# How an antibody reads a charged strand on a bacterial GIY-YIG protein

The target is a GIY-YIG domain-containing protein from bacteria, and the sequence shown may be one domain of it. GIY-YIG domains are best known from nucleases that cut DNA.

Target sequence: MNSGAYQLYIKVKKDLRIRVGSLGVCFFPAGNYIYTGSAMKNLEQRIARHIEGAKKIHWHIDYLLSSKHAEIVKVRKYSSTERKECYYNQKILKKKGAFVPAKGFGSSDCRKCESHLVGIR

The binder is an antibody Fv, a heavy-chain and a light-chain variable domain.

Starting design: VH: QVQLVQSGAEVRKPGASVTVSCKTSGYTFIKHKIVWVRQAPGQGLEWMGVIAPRSGDTYFAQKFKGRVTLTRDTSTSTVFMELSSLRSDDTAIYYCARQTPVERDGLITFKMAFWGQGTLVTVSS VL: DIVMTQSPLSLPVTPGEAASISCRSSQSVVDSDGNTWLDWYLQKPGQSPQLLIYLASNRYTGVPHRFSGSGSGTEFTLKISRVEAEDVGVYYCMQSFETPTFGQGTKVEIK

Predicted structure:
Amino acid sequence: MNSGAYQLYIKVKKDLRIRVGSLGVCFFPAGNYIYTGSAMKNLEQRIARHIEGAKKIHWHIDYLLSSKHAEIVKVRKYSSTERKECYYNQKILKKKGAFVPAKGFGSSDCRKCESHLVGIR
Amino acid sequence: QVQLVQSGAEVRKPGASVTVSCKTSGYTFIKHKIVWVRQAPGQGLEWMGVIAPRSGDTYFAQKFKGRVTLTRDTSTSTVFMELSSLRSDDTAIYYCARQTPVERDGLITFKMAFWGQGTLVTVSS
Amino acid sequence: DIVMTQSPLSLPVTPGEAASISCRSSQSVVDSDGNTWLDWYLQKPGQSPQLLIYLASNRYTGVPHRFSGSGSGTEFTLKISRVEAEDVGVYYCMQSFETPTFGQGTKVEIK
């Protein structure tokens, strides 16, 4: 099965101010972040693209990962035929110390999530 | 196939500097970090530092900060380790290694799975 | 820095016998998700190190099933169920929970 959700665990090594497409300039304090995404086909290829670095910007996360101060330290993969991106992201939003650095980050199709990028203090 | 080929053995006097190269092939150079590890004669392994070739960002073990410089040349897919102010206890074999994604039960992490052949650096008066 | 302590430092074995190598960390190497950041390497005579076990218990690609790792927190064990001549060399544990550090090594040799 090559479909499902994934979480990128990202270390931001210093405070960043980055333009993220139509969201404008966003502030990312140094620290740990979890990004939740999904692919209903080619899931493994999507994850590999994030690890290797994108040549062209397609998603909000591509803006952050283009910074030399943002590093993926591990990836959790959840194989599924159902769309569970919002389900997994909601669990992250409930973690102790969770905060949202940029409202609407990766969440334009999700009514329940303020952001699919969550900082963890 | 992934290969890391290091430069040849070096002899230096105390106080000098040395540069060891690590030429990579069989993969996209900028996509994987390169770690440096050394081993003094009869001693164990010692993690020195890491470079991210895309950005040039580096991180070092505290022991080596200030004496080790890691750089890269993306046009030749090569990483360079320079050690300065050499002492006799810097005599060691120096290895480069590539961090490689490994997956188990949906968890992906990055481990040193491909190693160069090692470069002996001898520091003697 | 996290100090890694191995025992024994020298382990002579007869081929076909089991071997057990211990590694202890000065503090926990378990992350908040329960992942244990402990790896094992083998350095055969005259060779570069090779990855054997990652995250305490997972065999890297191509590693024989006679190798197994276990442990969590601060205490870890590598076992070789039936030692073969090709298994001689120095075994190192390494933590990567923070700045990586290796144990002193355990030399396994045929007696």
């Amino acid at each position: 099965m090559n479909s499902g959700a994934y979480q990128l665990y990202i270390k931001v090594k210093k405070d960043l101010r980055i333009r993220v497409g139509s969201l404008g300039v966003c502030f990312f304090p140094a620290g740990n972040y979890i990004y939740t995404g999904s692919a209903m086909k080619n899931l493994e290829q999507r994850i590999a693209r994030h690890i290797e670095g994108a040549k062209k910007i397609h998603w909000h996360i591509d803006y952050l990962l283009s910074s030399k101060h943002a590093e993926i330290v591990k990836v959790r993969k959840y194989s599924s035929t159902e769309r569970k991106e919002c389900y997994y992201n909601q669990k992250i939003l409930k973690k102790k110390g969770a905060f949202v650095p940029a409202k609407g980050f990766g969440s334009s199709d999700c009514r329940k999530c303020e952001s699919h990028l969550v900082g963890i203090r | 196939q992934v290969q890391l080929v290091q430069s040849g053995a070096e002899v230096r006097k105390p106080g000098a500097s040395v540069t060891v190269s690590c030429k990579t092939s069989g993969y996209t150079f900028i996509k994987h970090k390169i770690v440096w590890v050394r081993q003094a004669p009869g001693q164990g392994l010692e993690w020195m530092g890491v470079i991210a070739p895309r950005s040039g960002d580096t991180y070092f073990a505290q022991k080596f900060k200030g004496r080790v410089t890691l750089t890269r040349d993306t046009s030749t897919s090569t990483v360079f380790m320079e050690l300065s102010s050499l002492r006799s206890d810097d005599t060691a074999i120096y290895y480069c290694a590539r961090q490689t994604p490994v997956e188990r039960d949906g968890l992906i992490t990055f481990k040193m799975a491909f190693w160069g052949q090692g470069t002996l650096v001898t520091v003697s008066s | 820095d996290i100090v890694m302590t191995q025992s024994p430092l020298s382990l002579p074995v007869t081929p076909g016998e089991a071997a057990s190598i211990s590694c202890r960390s000065s503090q926990s190497v378990v992350d908040s998700d329960g992942n244990t950041w402990l790896d094992w390497y083998l350095q055969k005579p005259g060779q570069s190190p090779q990855l054997l076990i990652y995250l305490a218990s997972n065999r890297y690609t191509g590693v024989p099933h006679r190798f197994s790792g276990s442990g969590s927190g601060t205490e870890f064990t590598l076992k070789i169920s039936r030692v073969e001549a090709e298994d001689v060399g120095v075994y190192y544990c390494m933590q990567s929970f923070e700045t990586p550090t290796f144990g002193q090594g355990t030399k396994v040799e045929i007696k």

## The site

Every structure here is a computed model, and wherever a binding effect is mentioned, it is a computational prediction, not a measurement. Residues are numbered sequentially along each chain, so the numbers will not match the usual antibody schemes.

The antibody sits on a target strand running from A70 to K77, flanked by a helix carrying E44, I51 and E52 and by loops that include K13, K55 and K68. The surface is mixed: I51, I72 and V73 offer a greasy patch, K74, R76 and K77 are positive, and E44, E52 and E71 are negative.

In the starting model, heavy-chain CDR-H3 lies along the strand. F110 covers the greasy patch, the backbones of G106 and I108 hydrogen-bond with those of K77 and V75, L107 rests on K74 and R76, and E103 forms a salt bridge with K77. Heavy-chain K31 and K33 pair with E52 and E71, while D57 pairs with K13. From the light chain, D31 and D33 form salt bridges with K74, D33 also hydrogen-bonds to Y9, and W37 lies against K74.

## CDR-H3 on the strand, and nearby CDR-L3

The starting design is the incumbent for the replacement heavy-chain E103Y. Once it is made, the binder is predicted to grip the target far more loosely than the incumbent does, so E103 stays. E103 pairs with K77, though it also sits near the like-charged E44. Y103 has no placement the model can trust, so its new contacts cannot be read. A plausible reason for the loss is that tyrosine has no negative charge to offer K77.

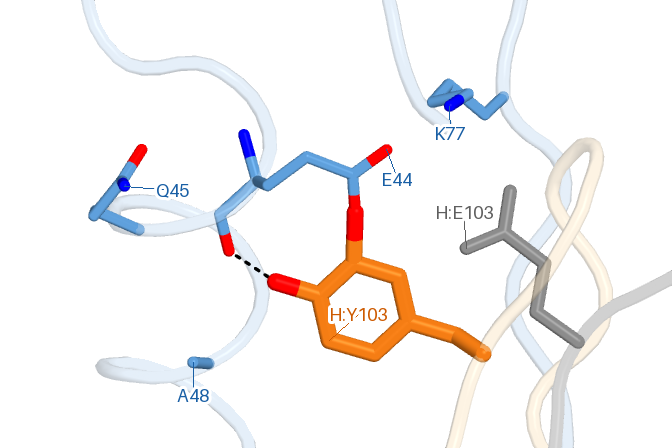
Close-up of heavy-chain E103Y, with the old side chain in gray, the new one in orange and target residues E44, Q45, A48 and K77 in blue. Dashes in these pictures mark polar contacts in a single prediction; the text goes by what most predictions agree on, which may be fewer bonds.

The next design joins heavy-chain E103Y to heavy-chain I108L. Carrying both, the binder is probably a much weaker one than the incumbent, which is unchanged. I108 packs against V75 and shares a backbone hydrogen bond with it, but neither new side chain is placed reliably. E103Y fares just as badly alone, so this design says little about I108L, a swap between two greasy side chains of similar size.

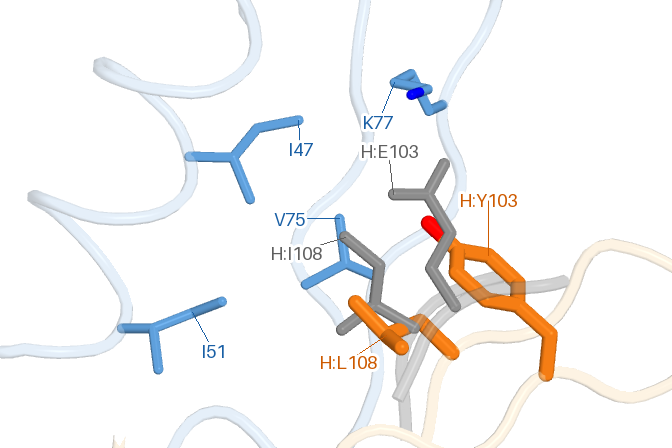
Close-up of heavy-chain I108L and E103Y, with target residues I47, I51, V75 and K77.

Light-chain E98G tests CDR-L3. With G98 in place, the binder appears to match the incumbent in the predictions, and the incumbent is kept. Neither E98 nor G98 holds a steady contact with the target. The model does show light-chain N35 gaining a hydrogen bond to K74, with no visible benefit. The likely reason for so little change is that this position lies outside the working interface.

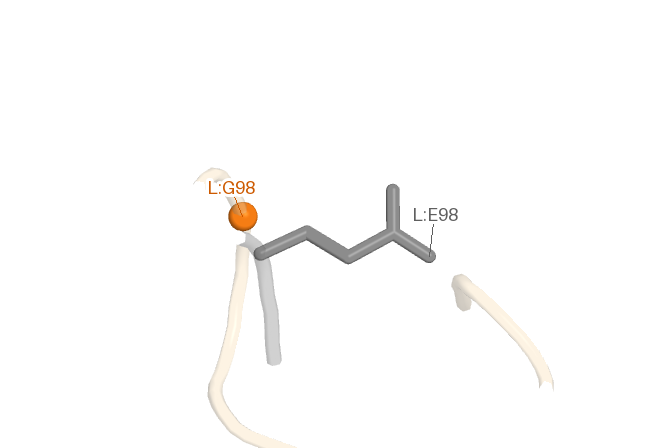
Close-up of light-chain E98G, where no target residue is close enough to be drawn.

Heavy-chain F110D changes the residue over the greasy patch. Once it is made, the binder is expected to hold the target far more loosely than the incumbent does, and F110 is retained. F110 packs on I51, I72 and V73, whereas D110 has no dependable pose. The probable cause is polarity: a charged carboxylate is a poor partner for greasy side chains.

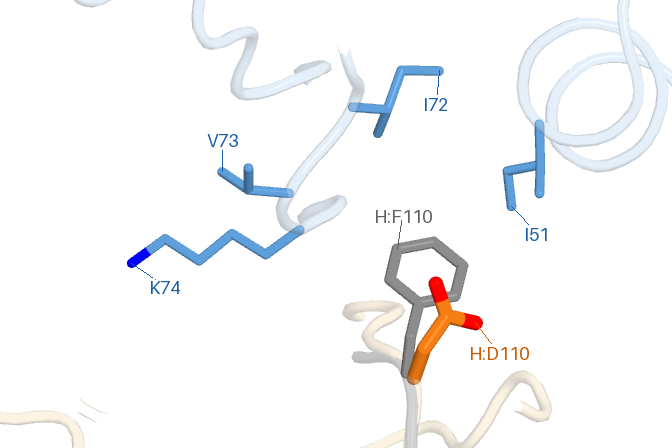
Close-up of heavy-chain F110D, the variant laid onto the earlier design's pose, with target residues I51, I72, V73 and K74.

Heavy-chain K33H and G106W are made together. Carrying them, the binder is probably much weaker than the incumbent, which stands. K33 forms a salt bridge with E71, and G106 pairs backbone to backbone with K77; the model cannot settle either new side chain. Histidine is less reliably charged than lysine, and tryptophan is far bulkier than glycine, so either change could hurt. The pair does not show which one does.

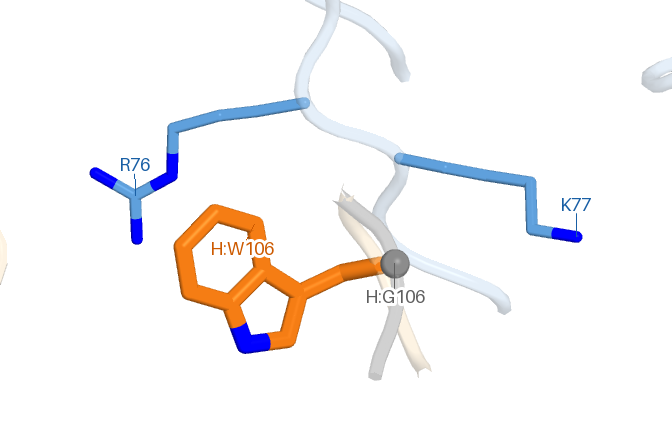
Close-up of heavy-chain G106W, with target residues R76 and K77.

## CDR-H2 beside the loop at S67 and K68

Heavy-chain D57H exchanges an acid for an aromatic ring. With H57 in place, the binder appears to outbind the incumbent, by prediction, and this design becomes the new incumbent. D57 had a salt bridge with K13, and that is given up. H57 instead packs on S67 and K68, and neighboring R54 turns from the backbone of L65 to a salt bridge with E52 and packing on G53, despite lying close to the like-charged K55. S55 loses its packing on K68, and F110 its packing on I72. The gain may come from the new H57 packing and the R54 salt bridge together outweighing what was lost.

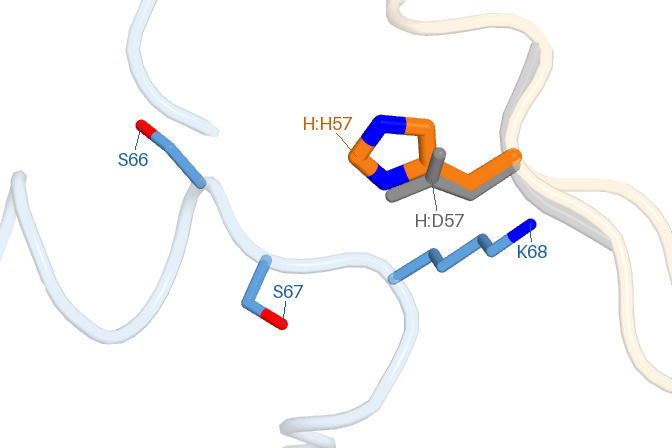
Close-up of heavy-chain D57H, the old binder laid onto the new pose, with target residues S66, S67 and K68.

## CDR-L1 around K74

On this new background, light-chain D31T removes an acid. Once it is made, the binder is predicted to grip the target far more loosely than the incumbent does, so D31 remains. D31 forms a salt bridge with K74, while T31 makes no steady contact. The hydrogen bond from light-chain D33 to Y9 disappears as well. Threonine is polar but uncharged, which probably explains why it cannot stand in opposite a lysine.

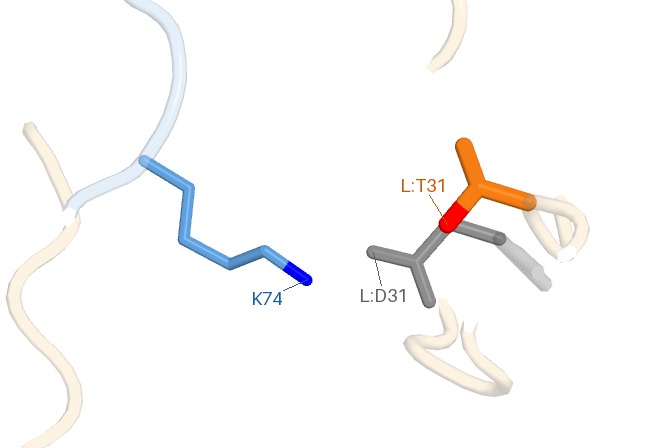
Close-up of light-chain D31T, with target residue K74.

Light-chain D33A removes the neighboring acid. Carrying it, the binder is probably much weaker than the incumbent, and D33 is kept. In the incumbent, D33 hydrogen-bonds to Y9, packs on it and forms a salt bridge with K74. A33 reaches none of these, and N35 loses its hydrogen bond to K74. New contacts elsewhere, H57 packing on K13 and the backbone of heavy-chain D105 hydrogen-bonding to R76, do not rescue the design. Alanine's small, uncharged side chain likely leaves K74 short of a partner.

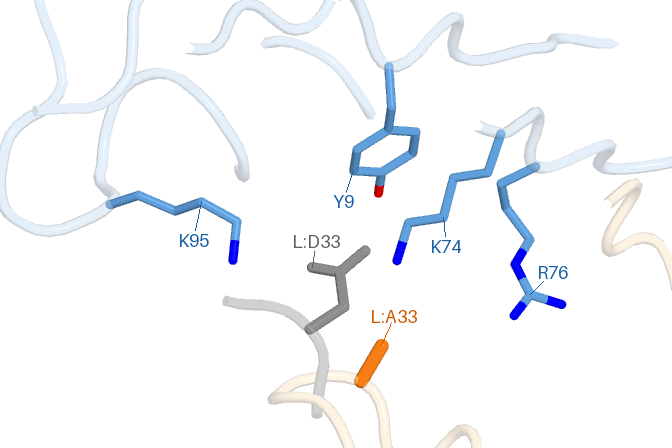
Close-up of light-chain D33A, with target residues Y9, K74, R76 and K95.

## Charge at either end of the strand

Heavy-chain E103K returns to the position facing K77 and reverses its charge. With K103 in place, the binder appears to underperform the incumbent in the predictions, and E103 stays. The salt bridge with K77 is gone, and K103 makes only slight contact with E44, the acid that might have welcomed it. The loss probably reflects two positive side chains, K103 and K77, now facing the same neighborhood.

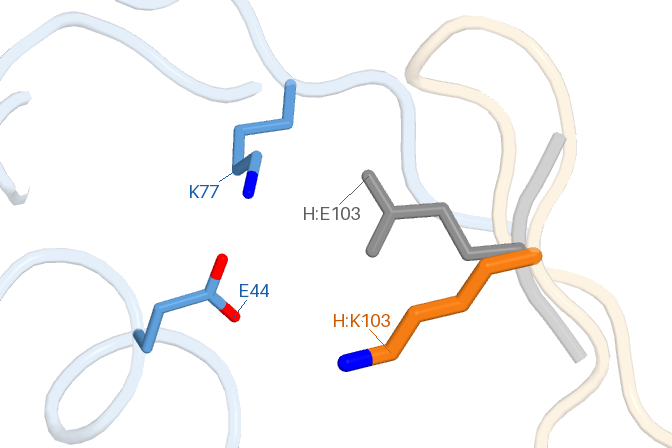
Close-up of heavy-chain E103K, with target residues E44 and K77.

Light-chain D33G strips the side chain from D33 altogether. Once it is made, the binder is expected to hold the target far more loosely than the incumbent does, and the incumbent is unchanged. G33 keeps none of D33's contacts with Y9 and K74. N35 again loses its hydrogen bond to K74, and heavy-chain R54 loses its salt bridge with E52. The backbone of D105 again gains a hydrogen bond to R76. As with alanine, the missing negative charge is the likeliest reason.

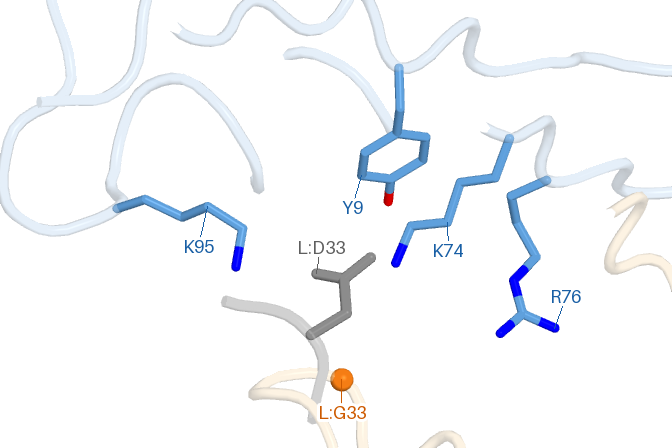
Close-up of light-chain D33G, with target residues Y9, K74, R76 and K95.

## The center of CDR-H3

Heavy-chain L107D and F110Y are made together. Carrying them, the binder is probably much weaker than the incumbent, which is kept. On paper the contacts look healthy: D107 still packs on K74 and adds salt bridges with K74 and R76, and Y110 packs on I51 and V73 just as F110 did. Heavy-chain R54, I108 and T109 also pick up packing, on E52, K77 and K74. Yet light-chain D31 loses its salt bridge with K74, perhaps because D107 competes for the same lysine. That may not account for so large a drop, and the design cannot separate the two replacements.

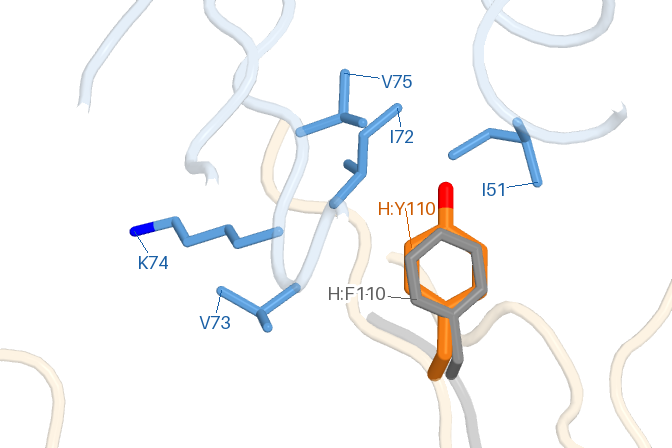
Close-up of heavy-chain F110Y, with target residues I51, I72, V73, K74 and V75.

## CDR-H2 and CDR-L1 together

Heavy-chain A52R and light-chain N35D come as a pair. With both in place, the binder appears to outbind the incumbent, again by prediction, and the pair is carried forward. A52 had no steady contact, while R52 hydrogen-bonds to the backbone of A70. N35 had a hydrogen bond to K74, where D35 forms salt bridges with K74 and R76. An added negative charge facing two positive side chains is a sensible reason for the gain, but the pair alone does not say how much each replacement contributes.

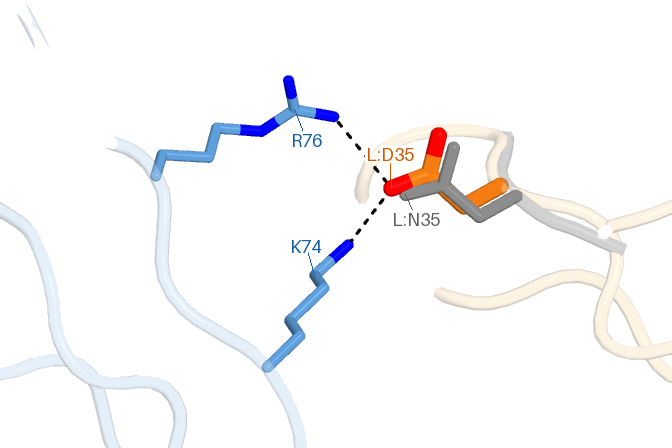
Close-up of light-chain N35D, with target residues K74 and R76.

Heavy-chain R52N then probes one half of that pair. Once it is made, the binder is predicted to grip the target about as tightly as the incumbent does, and R52 stays by default. N52 loses the hydrogen bond to the backbone of A70. Around it, E52 changes partners, losing its salt bridge with R54 and gaining one with K31, and R54 no longer packs on K55. That exchange may offset the loss. The result hints that N35D matters more than A52R, though N35D is not tested alone.

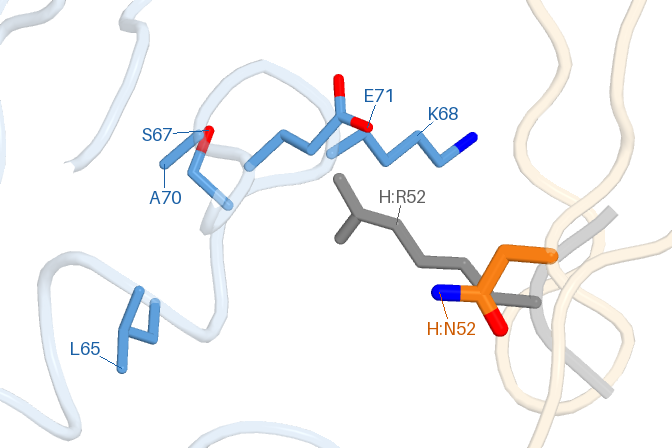
Close-up of heavy-chain R52N, with target residues L65, S67, K68, A70 and E71.

Heavy-chain Y59F removes a single hydroxyl. Carrying it, the binder is probably no different from the incumbent, which remains. Y59 packs on K13, and so does F59. The aromatic ring seems to supply the contact, with the hydroxyl adding little.

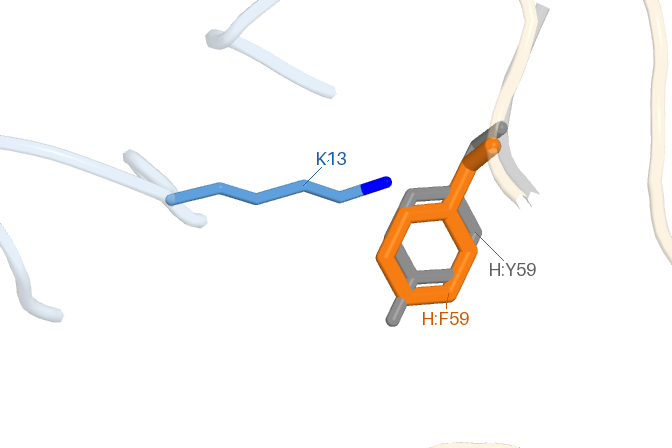
Close-up of heavy-chain Y59F, with target residue K13.

## The strand and its lysines revisited

Heavy-chain G106T and L107F are made together. With both in place, the binder appears to fall far short of the incumbent in the predictions, and neither is kept. The contacts do not explain this. T106 keeps the backbone pairing with K77 and adds packing, F107 still packs on K74 and R76, K31 gains a salt bridge with E52, and T109 gains a hydrogen bond to the backbone of V73. Both new side chains are larger, so crowding is possible, but the model does not show it.

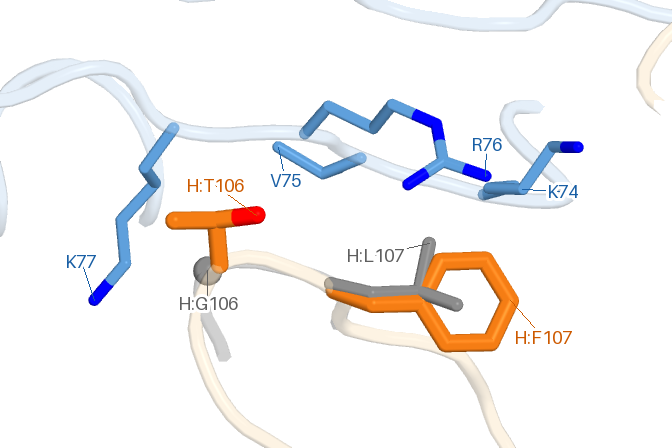
Close-up of heavy-chain L107F and G106T, with target residues K74, V75, R76 and K77.

Light-chain D33G is now made on the background that carries D35. Once it is made, the binder is predicted to grip the target about as tightly as the incumbent does, and D33 is retained. G33 still loses everything D33 provides: the contacts with Y9 and the salt bridges with K74, R76 and K95. The same replacement was very costly before D35 was present. The likely difference is that D35 now supplies negative charge to K74 and R76.

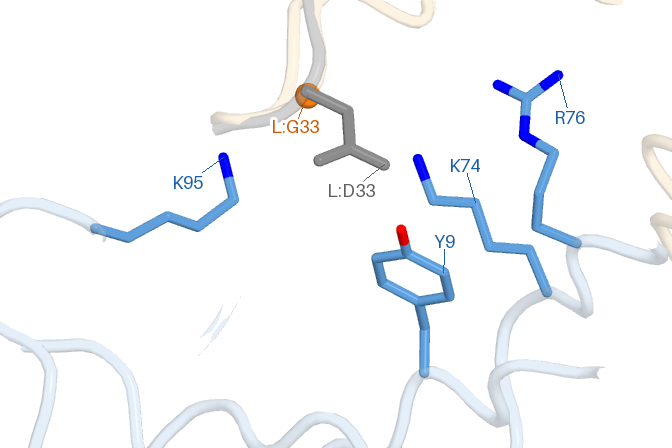
Close-up of light-chain D33G, with target residues Y9, K74, R76 and K95.

Heavy-chain R52D and F110M are made together. Carrying them, the binder is probably no different from the incumbent, which is kept. D52 loses the hydrogen bond to the backbone of A70, and M110 packs on I51 but no longer on V73. R54 also loses its salt bridge with E52, and Y59 its packing on K13. Methionine is still greasy, which may be why the patch tolerates it, although an offsetting effect from R52D cannot be excluded.

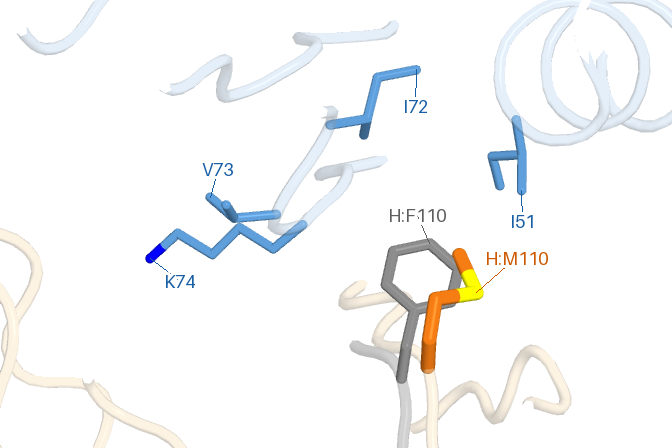
Close-up of heavy-chain F110M, with target residues I51, I72, V73 and K74.

## The design that leads

The overall best is the design carrying heavy-chain D57H and A52R with light-chain N35D. It is predicted to bind far more strongly than the starting design, and its modeled interface is confident.

Final design: VH: QVQLVQSGAEVRKPGASVTVSCKTSGYTFIKHKIVWVRQAPGQGLEWMGVIRPRSGHTYFAQKFKGRVTLTRDTSTSTVFMELSSLRSDDTAIYYCARQTPVERDGLITFKMAFWGQGTLVTVSS VL: DIVMTQSPLSLPVTPGEAASISCRSSQSVVDSDGDTWLDWYLQKPGQSPQLLIYLASNRYTGVPHRFSGSGSGTEFTLKISRVEAEDVGVYYCMQSFETPTFGQGTKVEIK

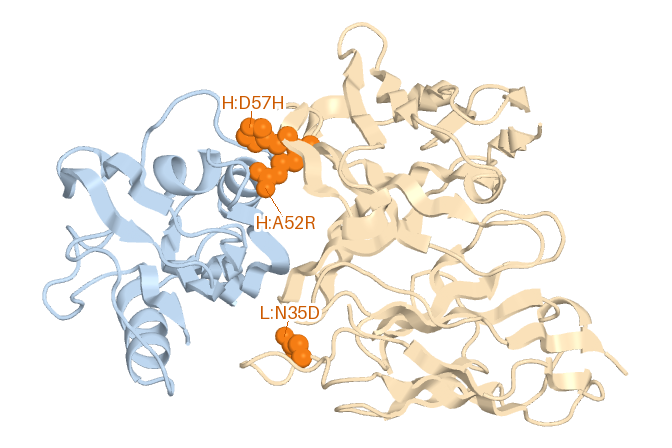
The whole final complex, with the target in pale blue, the binder in pale orange and the side chains that differ from the start as orange spheres.

## What this target wants from a binder

Above all, the predictions favor negative charge from CDR-L1 against K74 and R76. D31 looks important, though it was tested only before D35 arrived. D33 is essential without D35 and dispensable with it, so what seems to count is enough acid in the right place, not an acid at every position.

On CDR-H3, the predictions favor a greasy side chain at 110 over I51 and V73. Phenylalanine serves well, methionine seems tolerable, and aspartate is to be avoided; tyrosine remains unresolved because it was tried only alongside L107D. Position 103 should stay acidic to face K77, since both tyrosine and lysine do worse. G106 and L107 are best left alone, with the caution that every change there came with another. The same caution covers K33, which faces E71, and I108, which lies on V75.

On CDR-H2, histidine at 57 is favored over aspartate, and an aromatic ring at 59 suits K13 with or without its hydroxyl. Position 52 appears forgiving. Light-chain position 98 has little influence and could be spent on other needs. The broader caution is that new contacts alone do not make a better binder: some designs here gain salt bridges or packing and are still predicted to bind much more weakly.